# Redesigning a minibinder against the bacterial ribonuclease P protein

A surface crowded with lysine and arginine poses an awkward chemical problem. Those side chains attract acidic partners, but they are flexible and well hydrated, so a salt bridge may barely repay the cost of displacing water. Our target, the protein component of bacterial ribonuclease P, presented such a surface, interspersed with nonpolar side chains and exposed backbone.

Target sequence: MLPREKRLSKSKDIKNILKNGKRVSMNGMSLYVLEGRGRIGFITTRGFKNAVCRNRARRRVRGAFESEKISLDNYDLLFVIRPEVSNLDFSEIQETVRGLISDVKNR

Starting binder sequence: VRRRRIYALAMIASPSPSDDLIHESLLYVLNLIDNGNYSLGIAEDEEEGEEMERLAEEENGMFFDIEIEDD

Modelled complex:
């Protein structure tokens, strides 16, 4: 069990990604990328109907990312997911994730 | 691998927030976490998180459901 102070240090890592990372956005998703140690975070915003919908959206984006089999061991990633993602099928989410990663590499 | 959930509410009213506003709102909320202001708009309990989401929907506020992997 992590002490309370260690849990707060994790929020500082997210804050660092937001401040210093590269951001790209597409189809209701934003991806932040910063050099790091292979951590990944998921945030859903307002507008989902309930926790089930938020959990489903997060699982679908995570699954789409994992299906791309991209090695990012030296990077920390943060996905910010808006409710518009619920309008996409899985193939469209995969294309979006692929596009986000491609765009962030070009920056 | 453990996944932790944090729910955050910022009463920054916007019916259709831009990506930039979401970005600034996240930074605001994470600063509250750093300062230990959990009682003002931060929760780890799912039931409190659901109430926060309802309030955000009613007021067009900023609500975040944050999942962090602990490795």
């Amino acid at each position: 069990m992590l002490p309370r102070e260690k849990r707060l240090s994790k929020s500082k890592d997210i804050k660092n990604i937001l401040k210093n990372g590269k951001r790209v956005s597409m189809n209701g998703m934003s991806l932040y990328v910063l050099e790091g140690r292979g951590r990944i975070g998921f945030i859903t915003t307002r507008g989902f109907k309930n926790a089930v919908c938020r959990n489903r959206a997060r699982r679908r984006v995570r699954g789409a990312f994992e299906s791309e089999k991209i090695s990012l061991d030296n990077y920390d990633l943060l996905f910010v997911i808006r409710p518009e993602v619920s309008n996409l099928d899985f193939s469209e989410i995969q294309e979006t994730v692929r596009g986000l990663i491609s765009d962030v590499k070009n920056r | 691998v453990r996944r932790r959930r944090i729910y955050a509410l910022a009463m920054i009213a916007s019916p259709s927030p831009s990506d930039d506003l979401i970005h600034e709102s996240l930074l605001y909320v994470l600063n509250l976490i750093d300062n230990g202001n959990y009682s003002l708009g931060i929760a780890e309990d799912e039931e409190e998180g659901e109430e926060m989401e309802r309030l955000a929907e009613e007021e067009n506020g900023m609500f975040f459901d944050i999942e962090i992997e602990d490795d």

The starting design, 71 residues long, set its first helix against a helix and the sheet of the target, paired its second strand with a target strand, and brought its second helix alongside target Arg54. All structures and binding effects described here were computed, and none was measured. Each trial was built on the current lead, the best design up to that point, and compared with it.

## Trial 1: p.Leu30Met and p.Gly61Leu

In the presence of p.Leu30Met and p.Gly61Leu, predicted binding appeared enhanced. Leu30, on the binder's first helix, had rested against target Ser11, Ile14 and Lys15. The longer, more flexible methionine kept those neighbours and also reached target Leu18. On the binder's second strand, Leu61 retained the backbone hydrogen bond that glycine had made to target Arg46. Fuller nonpolar packing may have helped, but this trial could not apportion the credit. The double variant became the current lead.

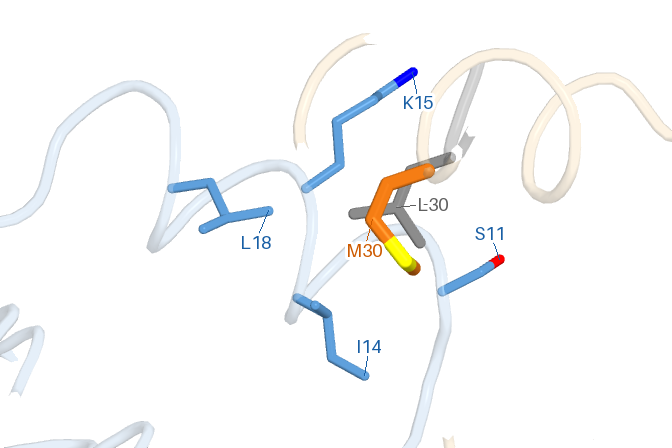
The p.Leu30Met replacement beside target Ser11, Ile14, Lys15 and Leu18, with the old side chain gray, the new one orange and target residues blue. These views use one predicted model apiece and draw its polar contacts as dashes; only those that persist from model to model count as bonds in the text.

## Trial 2: p.Glu53Met

Versus the current lead, p.Glu53Met was predicted to bind about equally well. Glu53, on the binder's second helix, had lain against target Arg54 and formed a salt bridge with it, whereas methionine only grazed that arginine and target Phe48 to Asn50. The bridge seemed dispensable, perhaps because binder Glu50 and Asp65 also served Arg54. The lead was unchanged.

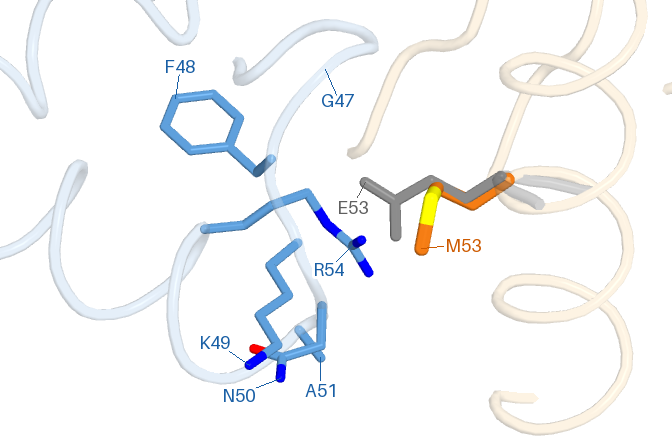
The p.Glu53Met replacement near target Phe48, Lys49, Asn50 and Arg54.

## Trial 3: p.Glu50Lys

With p.Glu50Lys, predicted affinity worsened. One helical turn from position 53, binder Glu50 had bridged to target Arg54 and hydrogen-bonded to the backbone of target Ala51. Lysine made no lasting contact. Unlike the preceding replacement, this one reversed the charge, so repulsion probably compounded the lost bonds. Glutamate stayed.

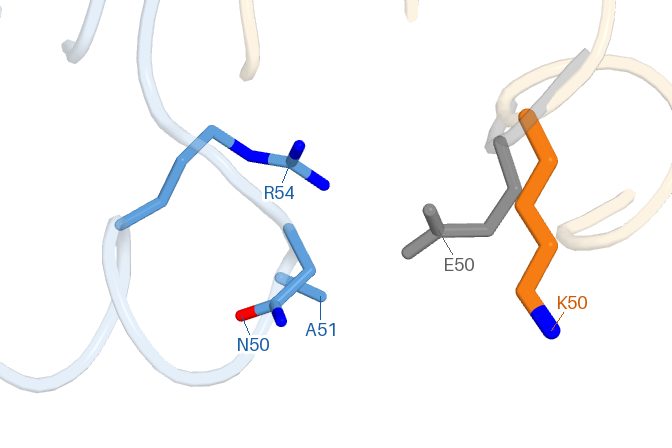
The p.Glu50Lys replacement near target Asn50, Ala51 and Arg54.

## Trial 4: p.Pro17Leu and p.Asp70Asn

The pair p.Pro17Leu and p.Asp70Asn loosened the binder's modelled hold on the target. In the loop before the first helix, Leu17 kept proline's backbone hydrogen bond to target Arg82 and added contact with target Arg46, but binder Pro15 lost its backbone bond to Arg46. Near the binder's C terminus, Asp70 had brushed target Lys10, while asparagine stayed clear. A more flexible loop or the loss of a negative charge could have been responsible, and neither replacement was kept.

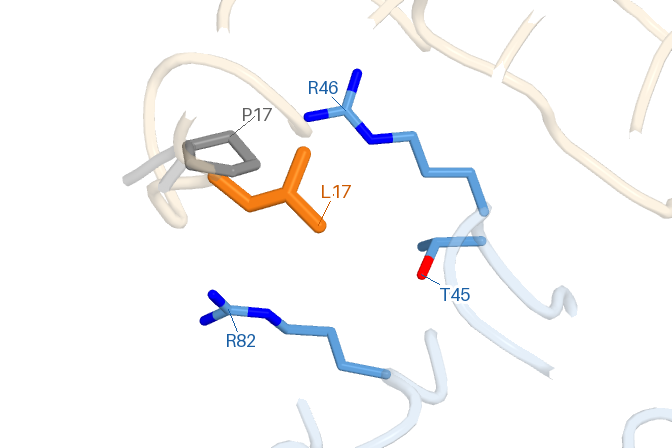
The p.Pro17Leu replacement with target Thr45, Arg46 and Arg82.

## Trial 5: p.Asp20Leu and p.Leu27Val

Upon introducing p.Asp20Leu and p.Leu27Val, the complex was predicted to form far less readily. Both sites lay on the binder's first helix, where Asp20 had paired with target Arg23 and Leu27 had leaned on target Leu18 and Lys19. The variant could not be placed reliably, so its contacts were unknown. Leucine cannot make a salt bridge, and valine is shorter and less suited to a helix than leucine, so either might have contributed. The pair was discarded.

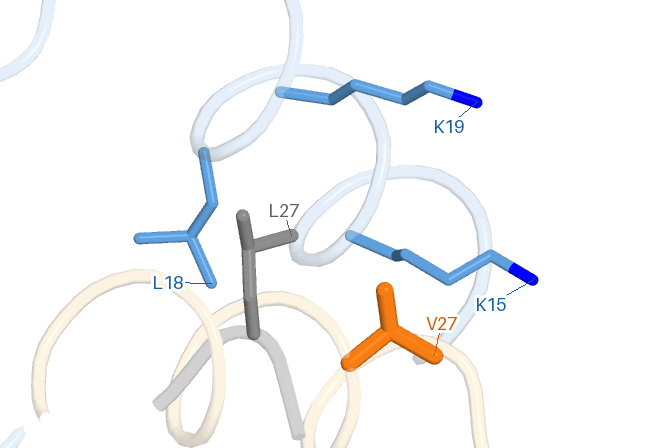
The p.Leu27Val replacement near target Lys15, Leu18 and Lys19, with the variant laid onto the earlier design's pose.

## Trial 6: p.Leu55Ile

With p.Leu55Ile present, computed binding appeared enhanced. Neither side chain at this site on the binder's second helix engaged the target consistently. Elsewhere, binder Arg3 moved from target Arg7 toward target Arg62, and binder Arg4 met target Lys10. These shifts did not clearly explain the gain, which may have come from packing within the binder. This variant became the current lead.

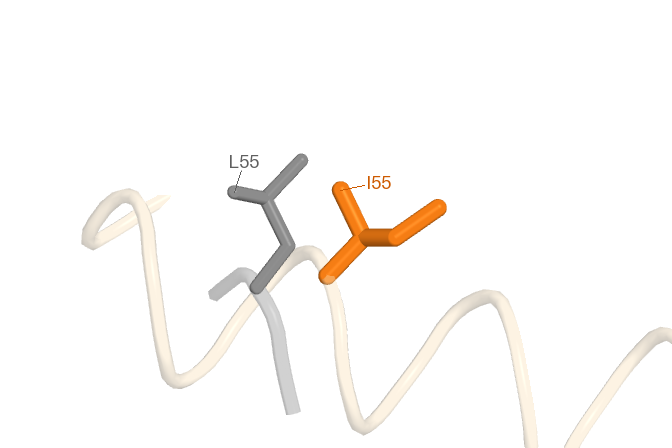
The p.Leu55Ile replacement, with no target residue close enough to be drawn.

## Trial 7: p.Leu21Glu

Compared with the current lead, p.Leu21Glu was predicted to bind worse. Position 21, on the binder's first helix, stayed off the target with either side chain, so direct contacts offered no explanation. Leucine may have supported the binder's fold in a way that a charged residue could not. It was retained.

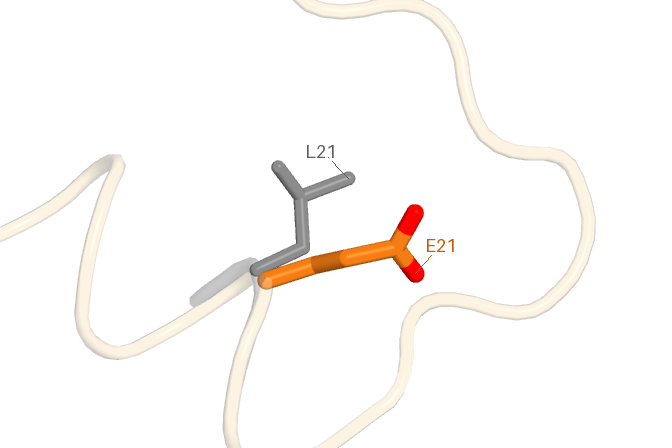
The p.Leu21Glu replacement, with no target residue near enough to show.

## Trial 8: p.Tyr38Asp and p.Gly49Ala

With p.Tyr38Asp and p.Gly49Ala, expected affinity fell. Tyr38, in a binder loop, had lain against target Arg7 and hydrogen-bonded to it. The short aspartate did neither despite its complementary charge, and binder Glu44 also lost its salt bridge to Arg7. Position 49, on the second helix, remained out of contact. Disengagement from Arg7 was a plausible cause, although a structural cost from alanine could not be excluded. Both replacements were dropped.

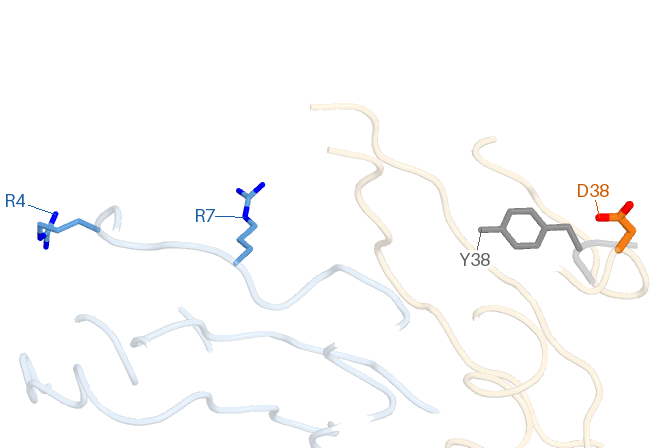
The p.Tyr38Asp replacement near target Arg4 and Arg7.

## Trial 9: p.Ile22Gln

The p.Ile22Gln replacement made the predicted hold on the target much looser. Ile22, early in the binder's first helix, had nestled against target Thr45 and Arg82. Glutamine exchanged that packing for a hydrogen bond to Arg82. An arginine offers a hydrocarbon stem as well as a charged tip, and this site apparently needed nonpolar bulk more than another polar partner. Isoleucine stayed.

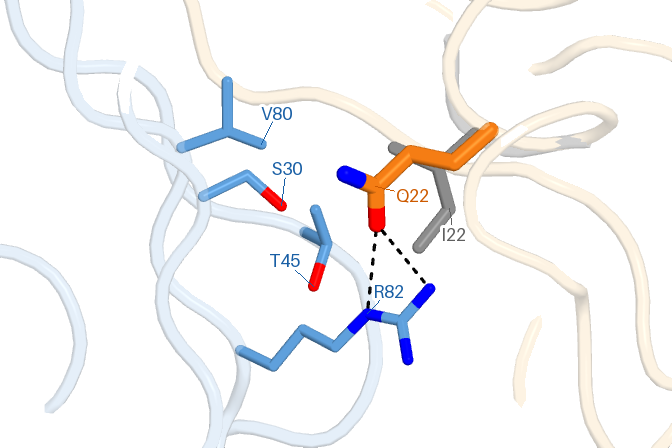
The p.Ile22Gln replacement among target Ser30, Thr45, Val80 and Arg82.

## Trial 10: p.Phe64His and p.Glu69Ile

After p.Phe64His and p.Glu69Ile, the modelled complex formed far less readily. On the binder's second strand, Phe64 had covered target Ile43 and Thr45, which the smaller, more polar histidine only skimmed. Further along, Glu69 had paired its backbone with target Ile40 and its charge with target Arg62. Isoleucine instead lay against target Ser9 and bonded to its backbone. Both nonpolar cover and a salt bridge had gone, so the cause remained unresolved. The lead stood.

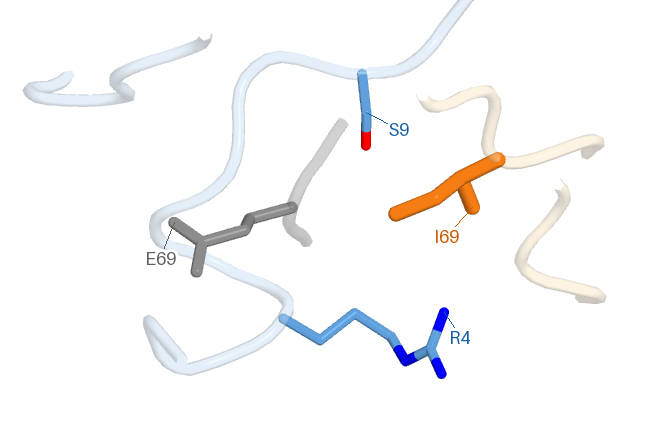
The p.Glu69Ile replacement near target Arg4 and Ser9, with the old binder laid onto the new pose.

## Trial 11: p.Met11Pro

In the presence of p.Met11Pro, predicted binding was enhanced. Neither residue at this binder loop position held on to the target. Elsewhere, binder Asp19 regained a hydrogen bond to target Ser25, and binder Asp34 settled against target Ser11. Both changes had also occurred in unfavorable trials, so they hardly explained the gain. Proline restricts the backbone and may have steadied the loop. The variant became the current lead.

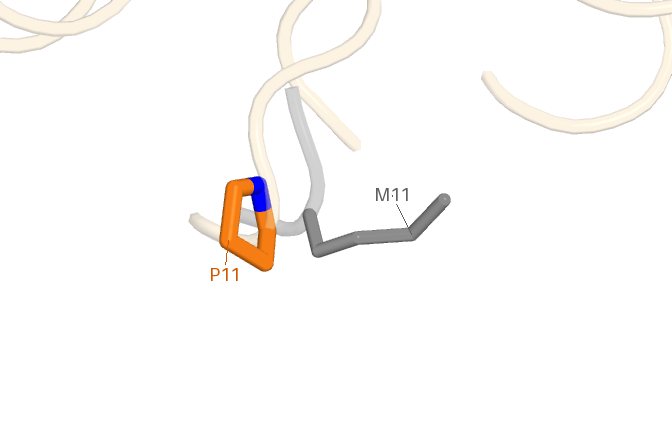
The p.Met11Pro replacement, with no target residue within drawing range.

## Trial 12: p.Leu26Val

Against the current lead, p.Leu26Val bound worse in the prediction. From the middle of the binder's first helix, Leu26 had spanned target Leu18 and Ile43. Valine, one carbon shorter, reached only Leu18, suggesting that this nonpolar patch needed leucine's length. The replacement was not kept.

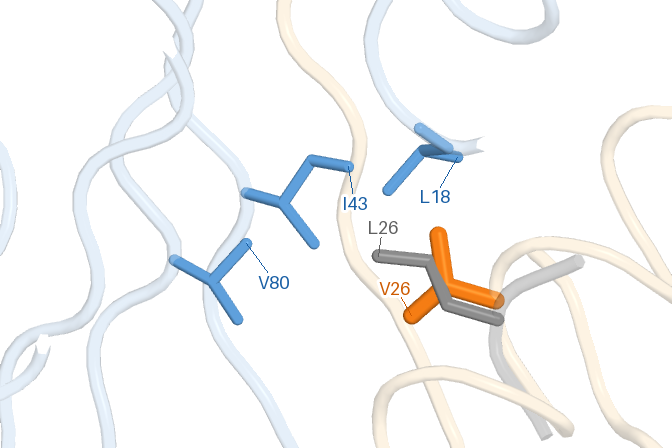
The p.Leu26Val replacement facing target Leu18, Ile43 and Val80.

## Trial 13: p.Leu61Gly

With p.Leu61Gly, which restored the starting residue, computed affinity worsened. The backbone hydrogen bond to target Arg46 survived, but binder Glu50 and Glu53 lost their bonds to the backbone of target Ala51 and Gly47, respectively. Leucine may have stiffened the second strand or supported the adjoining helix. This reversal showed that Leu61 contributed in this background, while leaving the separate value of Met30 unknown. Leu61 stayed.

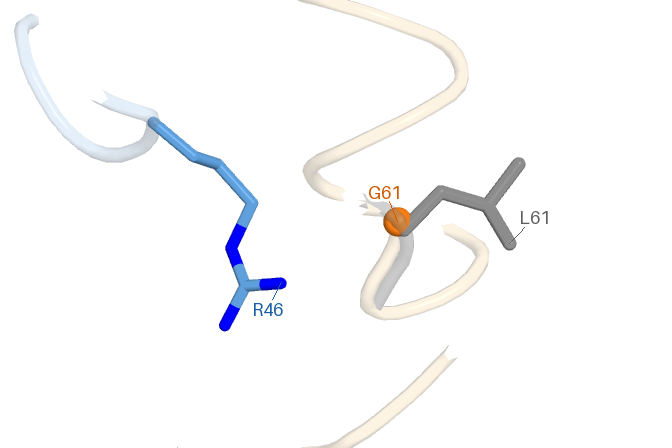
The p.Leu61Gly replacement beside target Arg46.

## Trial 14: p.Pro17Ser and p.His23Phe

Together, p.Pro17Ser and p.His23Phe greatly loosened the predicted hold. Ser17 preserved the binder loop's backbone bond to target Arg82, but binder Pro15 lost its bond to target Arg46, as in trial 4. On the first helix, Phe23 still touched target Leu18 and Tyr32 but lacked the ring nitrogens needed for histidine's hydrogen bond to Tyr32. Loop flexibility and the missing bond were both plausible costs. Neither replacement was carried forward.

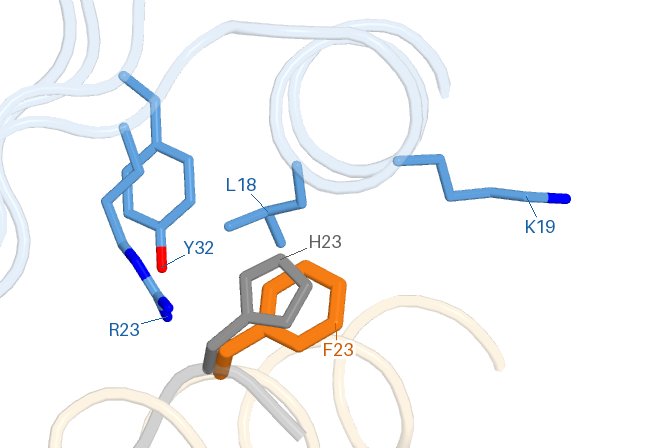
The p.His23Phe replacement with target Leu18, Lys19, Arg23 and Tyr32.

## Trial 15: p.Asp19Tyr and p.His23Tyr

Upon introducing p.Asp19Tyr and p.His23Tyr, the complex was expected to form much less readily. At the start of the binder's first helix, Asp19 had made a salt bridge to target Arg82, a hydrogen bond to target Ser25 and a backbone bond to target Arg23. Binder His23 had engaged target Leu18 and Tyr32. The pose shifted, and neither tyrosine found a stable partner. Bulky rings probably fitted this polar network poorly, though their effects could not be separated. The lead was unchanged.

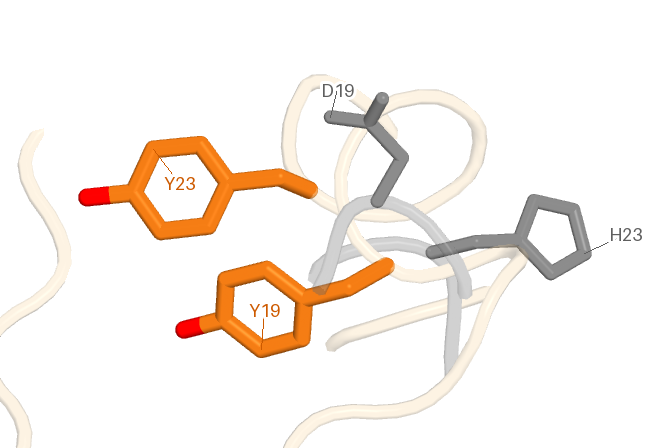
The p.Asp19Tyr and p.His23Tyr replacements, with the old binder laid onto the new pose and no target residue close enough to be drawn.

## Trial 16: p.Asp71Arg

With p.Asp71Arg present, modelled binding appeared diminished. The binder's terminal aspartate had only brushed target Lys10, and arginine made similarly glancing contact with target Gly38. Such marginal contacts explained little, but added positive charge near a basic target was a reasonable suspect. Aspartate was retained.

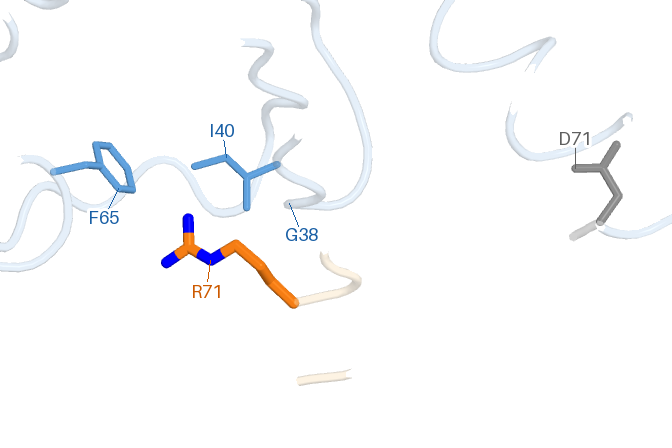
The p.Asp71Arg replacement near target Gly38, Ile40 and Phe65, with the old binder laid onto the new pose.

## Trial 17: p.Asp34Glu and p.Leu40Pro

Versus the current lead, p.Asp34Glu with p.Leu40Pro was predicted to bind worse. Late in the binder's first helix, Asp34 had fitted against target Ser11, Lys12 and Lys15, hydrogen-bonding to Ser11 and the Lys12 backbone and pairing its charge with Lys15. The longer glutamate kept only the salt bridge. Loop position 40 remained off the target, although proline could have strained the binder there. Neither replacement was kept.

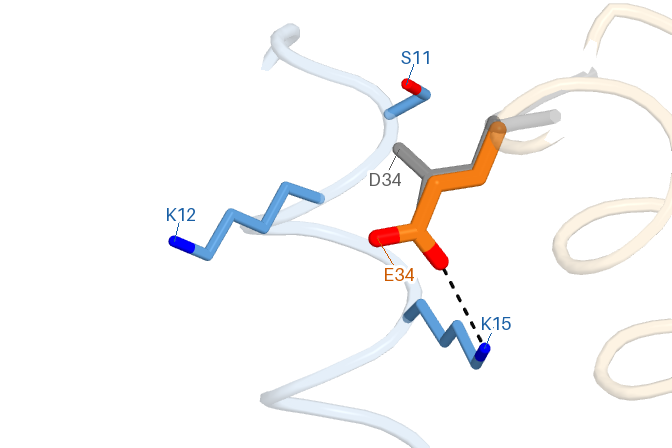
The p.Asp34Glu replacement beside target Ser11, Lys12 and Lys15.

## The final design

The best design was the lead from trial 11, carrying p.Met11Pro, p.Leu30Met, p.Leu55Ile and p.Gly61Leu. It was predicted to bind far better than the starting design, and its interface was modelled with confidence.

Final binder sequence: VRRRRIYALAPIASPSPSDDLIHESLLYVMNLIDNGNYSLGIAEDEEEGEEMERIAEEENLMFFDIEIEDD

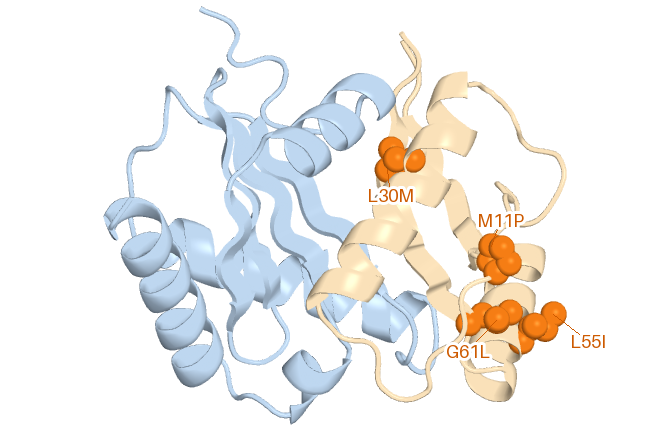
The whole final complex, with the target pale blue, the binder pale orange and the side chains that differ from the start as orange spheres.

## What this target wants from a binder

The predictions favor nonpolar side chains with enough reach along the binder's first helix: Ile22 against target Arg82, and Leu26 across target Leu18 and Ile43. Leu27 and Met30 extended this face, though neither was tested alone. The second strand paired its backbone with target Thr44 and Arg46 while Phe64 covered target Ile43 and Thr45.

Around that core, the models favor well-placed polar groups. Binder Glu50 faced target Arg54, and, on the less certain evidence of paired replacements, Asp19 suited target Ser25 and Arg82, Asp20 suited target Arg23, His23 suited target Tyr32, and Asp34 suited target Ser11 and Lys15. Binder Glu53 was more forgiving. Pro11, Leu21, Ile55 and Leu61 were also preferred, possibly because they supported the binder's shape.

The predictions argue against shortening the nonpolar core residues or making them polar, reversing acidic positions to basic ones, and probably giving up Pro17. Even on this positively charged target, adding an acid did not by itself improve predicted binding.